Q: What chemical problem does this site on the DUF148 domain-containing protein from Onchocercidae pose?

A: It mixes exposed hydrophobic side chains, acidic groups and loop backbone, so a binder must cover greasy patches while satisfying the polar atoms beside them. All structures and binding effects discussed here are computed, not measured.

Q: These are the starting sequences.

Target: MGNYAPEKGIFGEELLKHPSGFKLLNEKVRKRSFELVDKIVNRKCDKKVVEVFDDLSNEICSAADLAECVRNMHSIKEFSTAAEESMKDFTELVESLNTRSDLYKALKDSLEAESSSLTDIDKRTALLFLDDFEQAGVNLPQTQDKLSTEVISLIWIECYVDS

Binder: LSFFDDDDDDDIEEIKDKVVKSVKEAAEKGLFNNAEEMMVFVRVVSKRHLLRHLRIHGLDDLDEETIESKLEKILDALSPDSSPLLEKFGLN

This is the structural model for those sequences.
């Protein structure tokens, strides 16, 4: 008779049986994110580029949702601390992506190259991603609007940082 | 042009559909150990979909009180009386 695990990890996530599991989750998310980055940069997308950007955003945000859930459950302090560190790591990942001129150029070029297949929502979504790059300074002086709340987006990680 | 006019149920329904899809996918993966985990997840995901929706439609300058009011409307629409998904998984 073997040992019985008393419970699944938090939110049924096997990696989250221990707070250190957040590091493994972040590494998994980072790896999957860079696979999508490679497809965008090297023009290997099998669908509209903005949709692959959406997949990239969703890959990060889905894991960030889980970290935010753990923060809201007020579980063991070590889990809450690890979740906060995980969110910081995702924020840093998004910041690094928003400064990549190759991602910016790939998306910007796709607006013309794919214009006949882009819906109005596709165009709005693409323009918001482009705005994120420009606000991060990909083509602009380092000075940005320092009087406003910074938006560290690939569309929404901001909501997690403020709570 | 204006999004989330006081009685615009279409915007709330669109966000609700995205939330339900996210919750269904999580439930199919076995992510909810209990009802508390599910309800926390629903709130977190609902806020994210709301904020995305507002930003895509040019309404991301609303104050926090207004955003919280809209979030509560979405959560009310997802209640057991309004959403069979939560009842289907027996987590209420």
């Amino acid at each position: 008779m073997g040992n019985y695990a008393p419970e699944k990890g938090i939110f049924g996530e096997e990696l989250l049986k221990h707070p250190s599991g957040f590091k493994l989750l972040n590494e998994k998310v980072r790896k999957r994110s860079f696979e999508l980055v490679d497809k965008i940069v090297n023009r290997k997308c099998d669908k509209k580029v903005v949709e692959v950007f959406d997949d990239l955003s969703n890959e990060i945000c889905s894991a960030a949702d889980l970290a935010e859930c753990v923060r809201n459950m007020h579980s063991i302090k070590e889990f809450s601390t690890a979740a906060e560190e995980s969110m910081k790591d995702f924020t840093e990942l998004v910041e690094s992506l928003n400064t990549r001129s190759d991602l910016y150029k790939a998306l910007k070029d796709s607006l013309e190259a794919e214009s006949s297949s882009l819906t109005d929502i596709d165009k709005r979504t693409a323009l918001l991603f482009l705005d994120d790059f420009e606000q991060a300074g990909v083509n602009l002086p380092q000075t940005q609007d320092k009087l406003s709340t910074e938006v560290i987006s690939l569309i929404w990680i901001e909501c997690y940082v403020d709570s | 042009l204006s999004f989330f006019d006081d009685d615009d149920d279409d915007d709330i329904e669109e966000i609700k559909d995205k939330v339900v899809k996210s919750v269904k996918e999580a439930a199919e993966k076995g992510l909810f150990n209990n009802a508390e985990e599910m309800m926390v997840f629903v709130r977190v995901v609902s806020k994210r979909h709301l904020l995305r929706h507002l930003r895509i439609h040019g309404l991301d300058d609303l104050d926090e009180e207004t955003i919280e009011s809209k979030l509560e409307k979405i959560l009310d629409a997802l209640s057991p009386d309004s959403s069979p998904l939560l009842e289907k998984f027996g987590l209420n």

How do they meet?

A: The binder's second helix runs along the target, from Phe11 and Met73 past Asp65 to Trp156 and Leu128. The binder loop before that helix meets the target's backbone at Gly9 and Gly12. Each design swaps binder residues in the reference, the best design so far.

Q: Do histidine in place of Asn33 and tryptophan in place of Glu36 favour binding?

A: They are predicted to disfavour it. Loop residue 33 trades a hydrogen bond to the target's Gly9 backbone for packing on its Phe11, while residue 36 still touches the target's Met73. The binder's Leu31 and Glu37 also lose bonds to the target's backbone. Neither swap can be blamed alone.

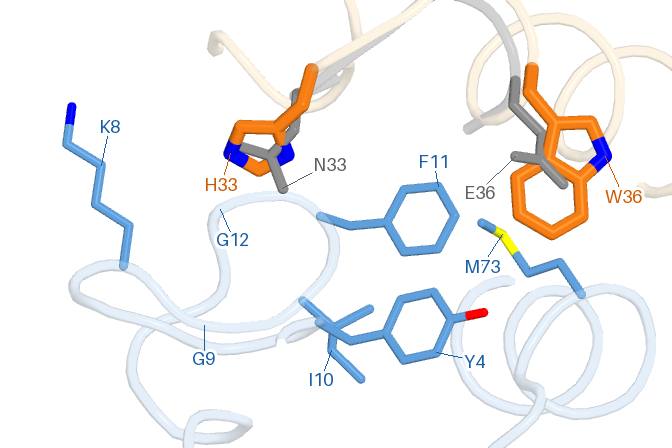
Histidine in place of Asn33 and tryptophan in place of Glu36 near the target's Gly9, Phe11 and Met73, with old side chains gray, new ones orange and target residues blue. These views use one predicted model apiece and draw its polar contacts as dashes; the text goes by what most predictions agree on, which may be fewer bonds.

Q: True or false: valine in place of Arg52 would outperform the reference.

A: False, it is predicted to do far worse, with no reliable pose. The arginine, on the second helix, pairs with the target's Asp54 and lies against its Trp156. Valine is probably too short and nonpolar to engage either well.

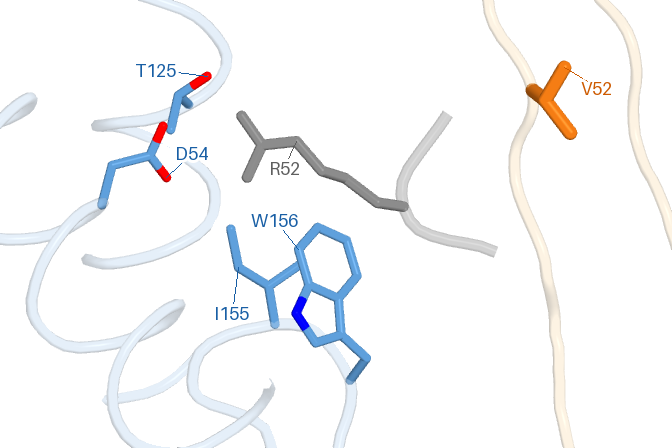
Valine in place of Arg52, overlaid on the earlier pose, with the target's Asp54 and Trp156.

Q: With tyrosine in place of Phe41 and phenylalanine in place of Arg48, would the binder hold more firmly?

A: No, about as firmly in the model. The pose shifts, and residue 41 moves from the target's Cys69 to its Phe11. Residue 48 loses its salt bridge to the target's Asp65 but packs against it and Glu68. New contacts from the binder's loop may compensate.

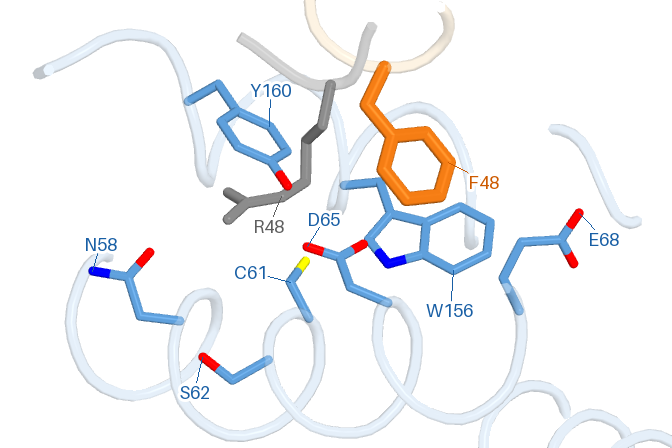
Phenylalanine in place of Arg48, with the target's Asp65, Glu68 and Tyr160.

Q: How does isoleucine in place of Glu37 affect binding?

A: It is predicted to disfavour it strongly, leaving the binder's placement uncertain. This helix glutamate both packs on the target's Phe11 and hydrogen-bonds to its backbone. An isoleucine side chain cannot make that bond, which may explain the loss.

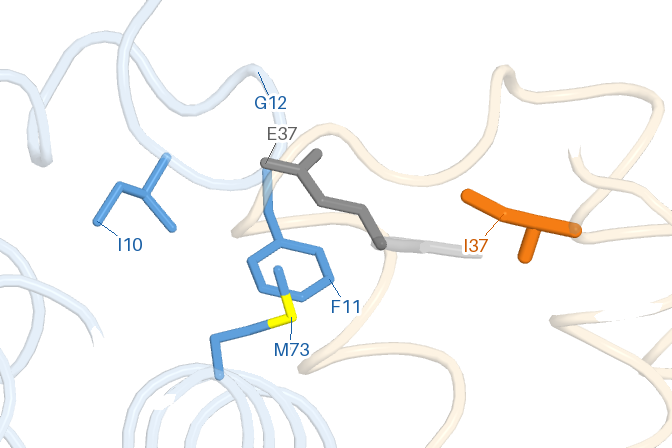
Isoleucine in place of Glu37, overlaid on the earlier pose, with the target's Ile10 and Phe11.

Q: True or false: leucine in place of Glu36 with asparagine in place of Arg52 would beat the reference.

A: False, the prediction is a tie. Leucine keeps the contact with the target's Met73. Asparagine gives up the salt bridge to the target's Asp54, but packs on and hydrogen-bonds to its Trp156. Set beside valine, this suggests that a polar contact here matters more than charge.

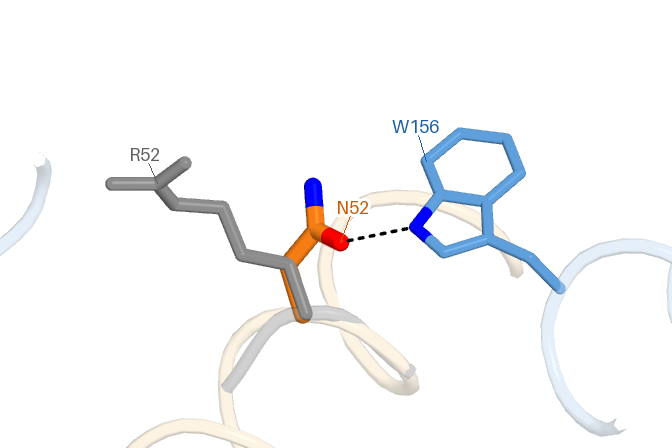
Asparagine in place of Arg52, with the old binder overlaid on the new pose beside the target's Trp156.

Q: Would valine in place of Glu37 give a firmer hold?

A: No, a far weaker one is predicted, with no dependable pose. Like isoleucine, valine offers hydrophobic surface but no hydrogen-bond partner for the target's Phe11 backbone.

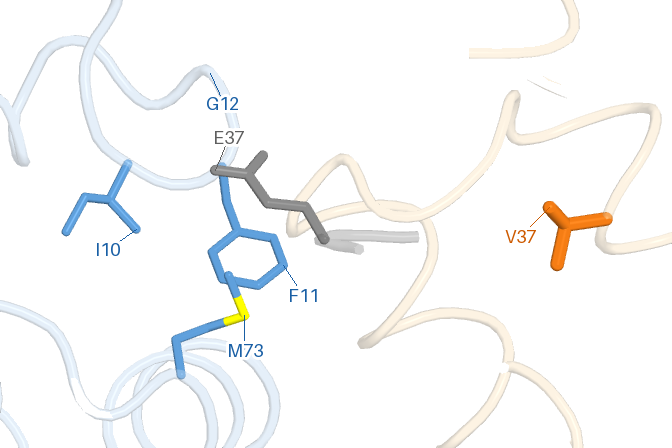
Valine in place of Glu37, overlaid on the earlier pose, with the target's Phe11 and Gly12.

Q: Do alanine in place of Glu37 and isoleucine in place of Arg48 favour binding?

A: They heavily disfavour it in the prediction, and no convincing complex forms. The swaps remove the side chains that bond to the target's Phe11 backbone, Asp65 and Tyr160. Losing the glutamate could be enough, so isoleucine's share is unknown.

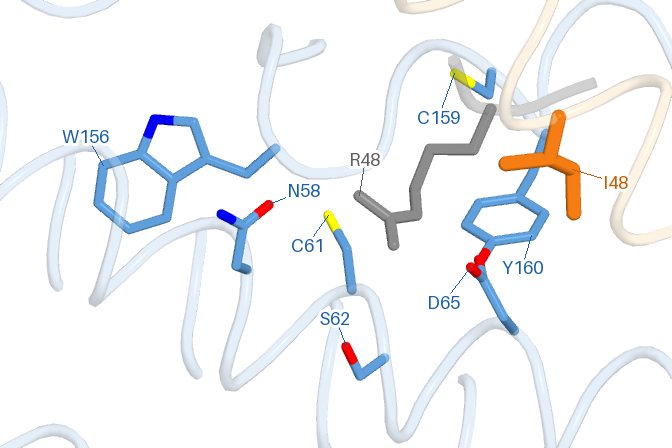
Isoleucine in place of Arg48, with the target's Cys61, Asp65 and Tyr160.

Q: True or false: tyrosine in place of Asn33 would outperform the reference.

A: False, it is expected to underperform. The ring rests on the target's Lys8 instead of bonding to its Gly9 backbone, and the binder's Glu37 loses its bond to the target's Phe11. Bulk here seems to disturb neighbouring contacts.

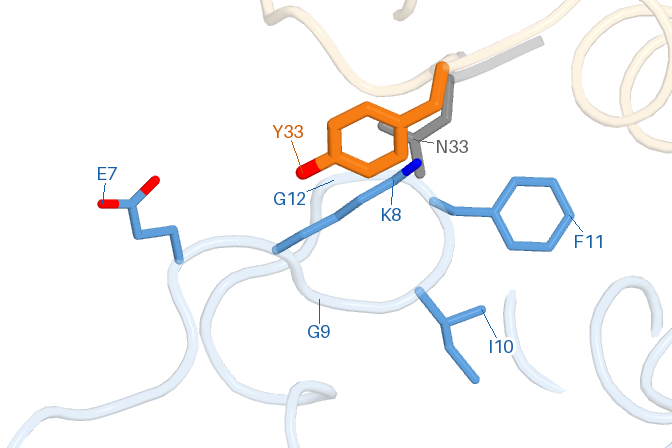
Tyrosine in place of Asn33, with the target's Lys8, Gly9 and Phe11.

Q: With tyrosine in place of Val44, would the binder grip more firmly?

A: No, less firmly, as modelled. The mid-helix valine sits against the target's Asp65, Glu68 and Cys69. Tyrosine leaves the first and hydrogen-bonds to the target's Asn72, but the binder's Val40 and Arg52 lose packing on the target's Phe11 and Trp156. The ring may prop the helix away.

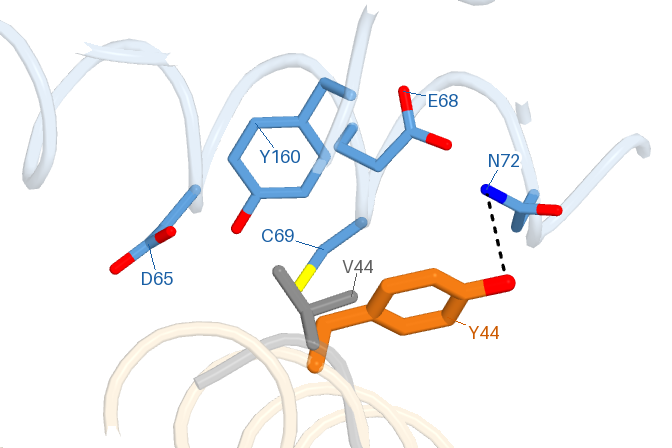
Tyrosine in place of Val44, with the target's Glu68, Cys69 and Asn72.

Q: What does methionine in place of Asn33 do for binding?

A: It is predicted to disfavour it. Methionine packs on the target's Lys8, but bonds to the target's Gly9, Phe11 and Gly12 backbone all disappear. As with histidine and tyrosine, packing appears a poor substitute for asparagine's small amide.

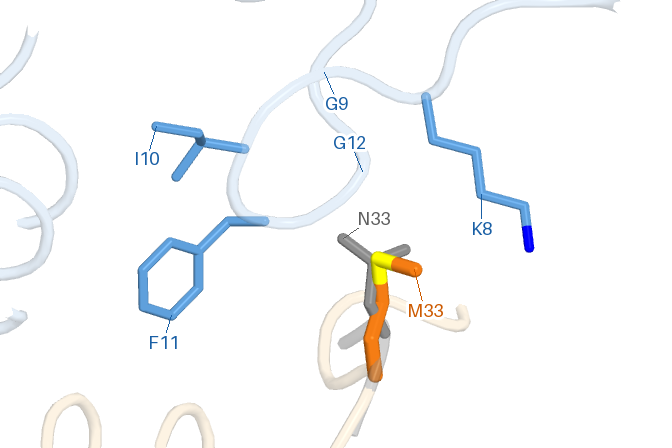
Methionine in place of Asn33, with the target's Lys8, Gly9 and Gly12.

Q: True or false: glycine in place of Leu31 would outperform the reference.

A: True, by a large predicted margin, and it becomes the reference. Residue 31 stops packing on the target's Phe11 but keeps its backbone bond to the target's Gly12. The binder's Phe32 now covers that ring, and its Asn33 switches from the target's Gly9 backbone to that of Lys8. Glycine's small size and flexibility probably let the loop settle better.

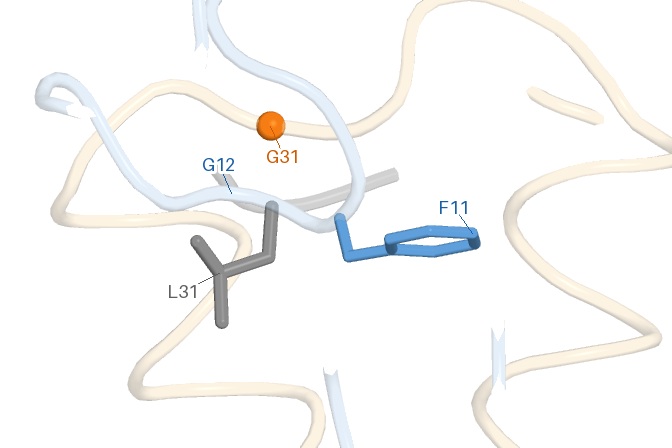
Glycine in place of Leu31, with the target's Phe11 and Gly12.

Q: Would alanine in place of Val44 and isoleucine in place of Leu51 tighten the hold?

A: No, they are computed to loosen it. Alanine loses packing on the target's Asp65, Glu68 and Cys69, though its backbone bonds to the target's Tyr160. Isoleucine still touches the target's Cys159. An underfilled position 44 is plausible, but the swaps are not separated.

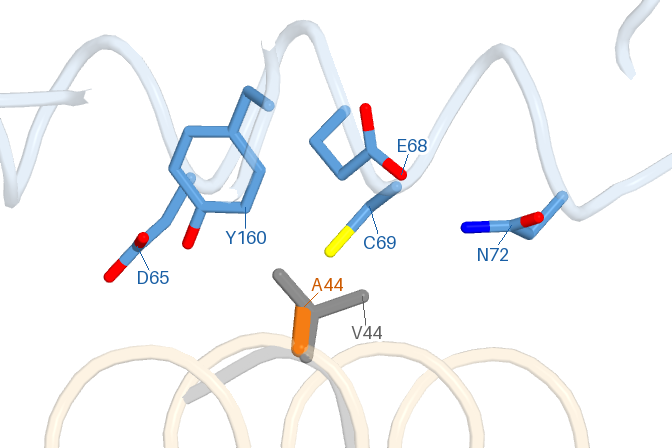
Alanine in place of Val44, with the target's Asp65, Cys69 and Tyr160.

Q: Do asparagine in place of Asp17 and tyrosine in place of His57 favour or disfavour binding?

A: Neither, by prediction. Residue 17, on the first helix, has no lasting target contact either way. His57 only grazes the target's Ile121 and Arg124, and tyrosine's packing on Ile121 brings no evident gain.

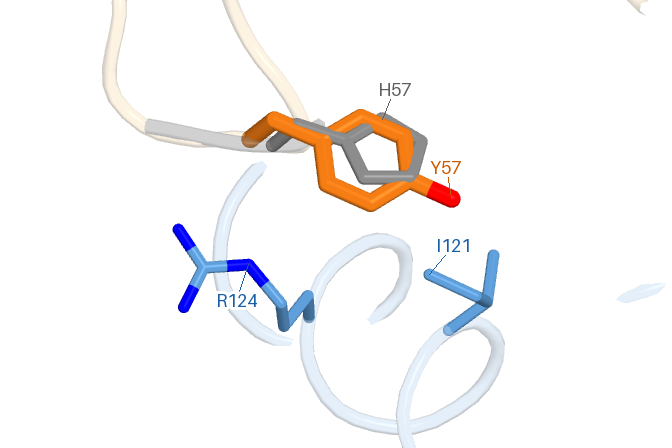
Tyrosine in place of His57, with the target's Ile121 and Arg124.

Q: True or false: isoleucine in place of Ser2 with glutamate in place of Pro84 would beat the reference.

A: True, it is predicted to bind better, and both swaps carry forward. Neither position, in the opening loop or third helix, steadily touches the target before or after. Elsewhere, the binder's Asn33 and Glu37 gain bonds to the target's Glu7 backbone and Tyr4. The contacts do not reveal how the swaps cause this.

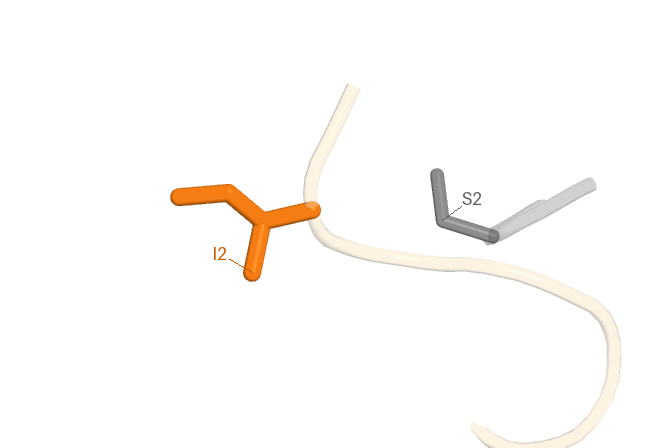
Isoleucine in place of Ser2, with the old binder overlaid on the new pose and no target residue near enough to draw.

Q: With serine in place of Ile2 and arginine in place of Gly31, would the binder hold more firmly?

A: No, far less firmly in the model. Position 2 still makes no contact. Arginine adds a salt bridge to the target's Glu13 and contacts with its Phe11, but the pose shifts and the binder's Phe32 leaves that ring. Crowding of the loop is plausible, although the serine may contribute.

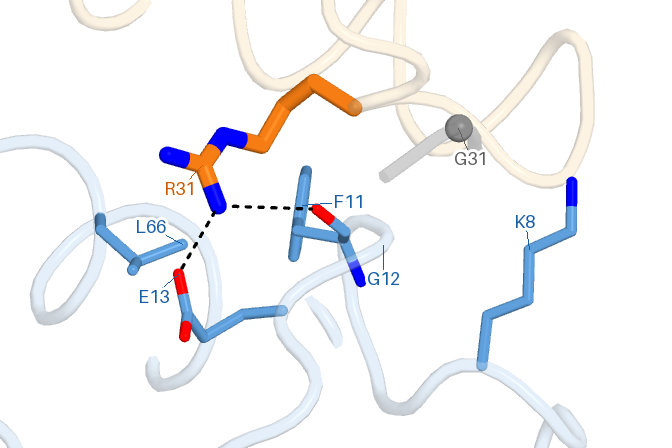
Arginine in place of Gly31, with the target's Phe11, Gly12 and Glu13.

Q: How do glutamate in place of Lys29 and glutamate in place of Ile56 affect binding?

A: They are predicted to disfavour it strongly. The first removes a like-charge approach to the target's Lys28. The second replaces packing on the target's Ile121 and Arg124 with a glancing touch on Arg124. The binder's Gly31 and Asn33 also lose their bonds to the target's Gly12, Glu7 and Lys8 backbone. Either swap could be responsible.

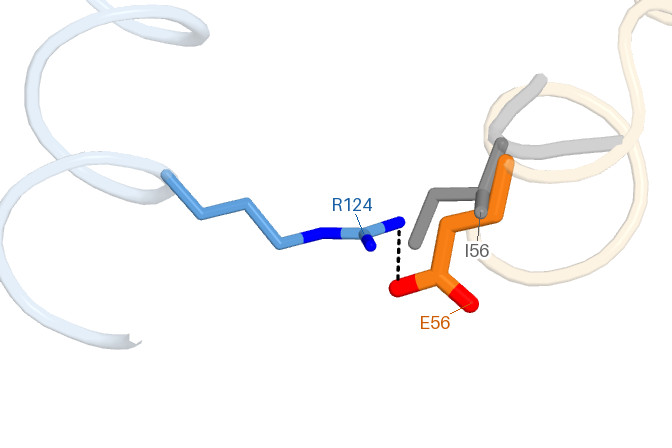
Glutamate in place of Ile56, with the old binder overlaid on the new pose beside the target's Arg124.

Q: True or false: tyrosine in place of Gly31 would outperform the reference.

A: False, it is expected to fall far short. The backbone bond to the target's Gly12 survives, but the pose shifts and the binder's Asn33 slips from the target's Glu7 and Lys8 back to Gly9. This single swap supports the idea that a bulky side chain here unsettles the loop.

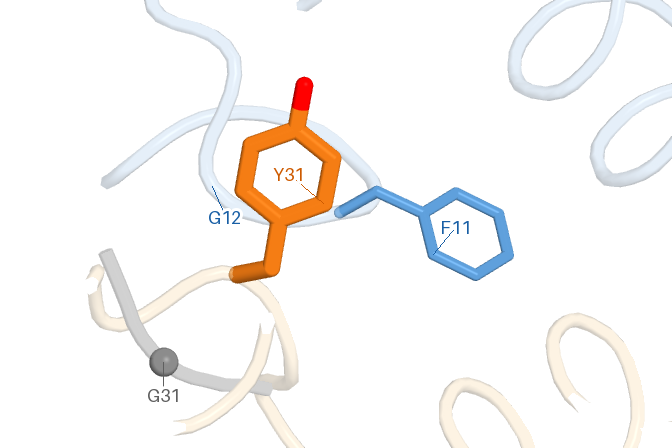
Tyrosine in place of Gly31, with the old binder overlaid on the new pose beside the target's Phe11 and Gly12.

Q: Would tyrosine in place of Arg55 give a firmer hold?

A: No, the predicted hold is about the same. Arginine, late in the second helix, pairs with the target's Asp132, bonds to its Ile155 backbone and packs on its Leu128. Tyrosine exchanges all that for packing on the target's Leu154, so the salt bridge seems dispensable.

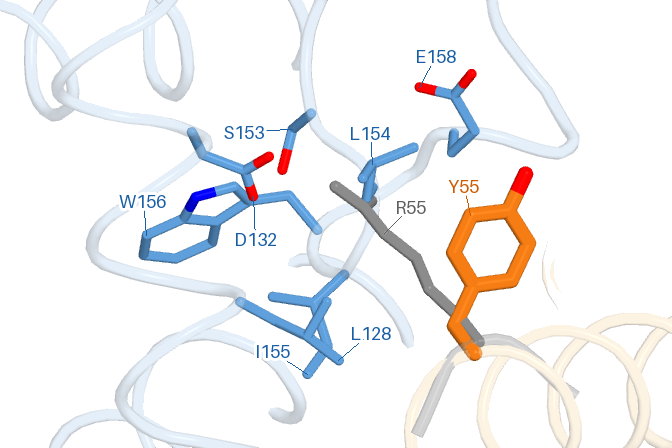
Tyrosine in place of Arg55, with the target's Leu128, Asp132 and Leu154.

Q: Which design is best overall?

A: The one with glycine in place of Leu31, isoleucine in place of Ser2 and glutamate in place of Pro84. It is predicted to bind far better than the starting design, with a confidently modelled interface.

Its sequence is: LIFFDDDDDDDIEEIKDKVVKSVKEAAEKGGFNNAEEMMVFVRVVSKRHLLRHLRIHGLDDLDEETIESKLEKILDALSPDSSELLEKFGLN

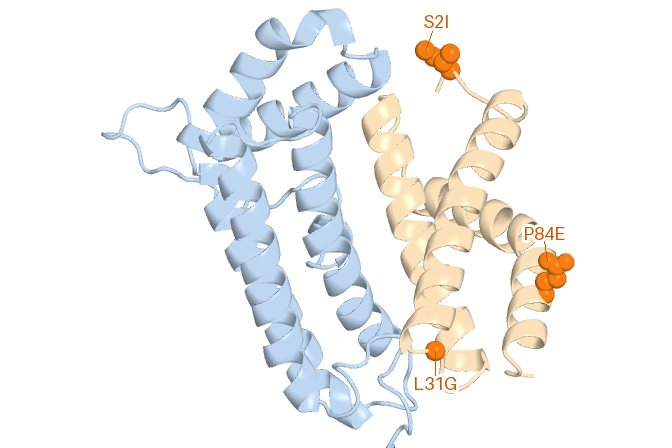
The whole final complex, with the target pale blue, the binder pale orange and side chains that differ from the start as orange spheres.

Q: What does this target want from a binder?

A: The predictions favour a close fit to the target's loop around Phe11. On the binder, that means glycine at 31, phenylalanine at 32 to cover the ring, and asparagine at 33 and glutamate at 37 to hydrogen-bond to the target's backbone.

Along the binder's helix, they favour a modest hydrophobic side chain such as valine at 44, and a polar one at 52 that reaches the target's Trp156. Val40, Phe41, Leu51 and Ile56 supply further packing, though their individual worth is not isolated. Binder positions 48, 55 and 57 took aromatic residues in designs that tied.

They argue against bulk at binder positions 31, 33 and 44, nonpolar side chains at 37 and valine at 52. A new salt bridge or packing contact seems a poor trade when it disturbs the hydrogen bonds to the target's loop.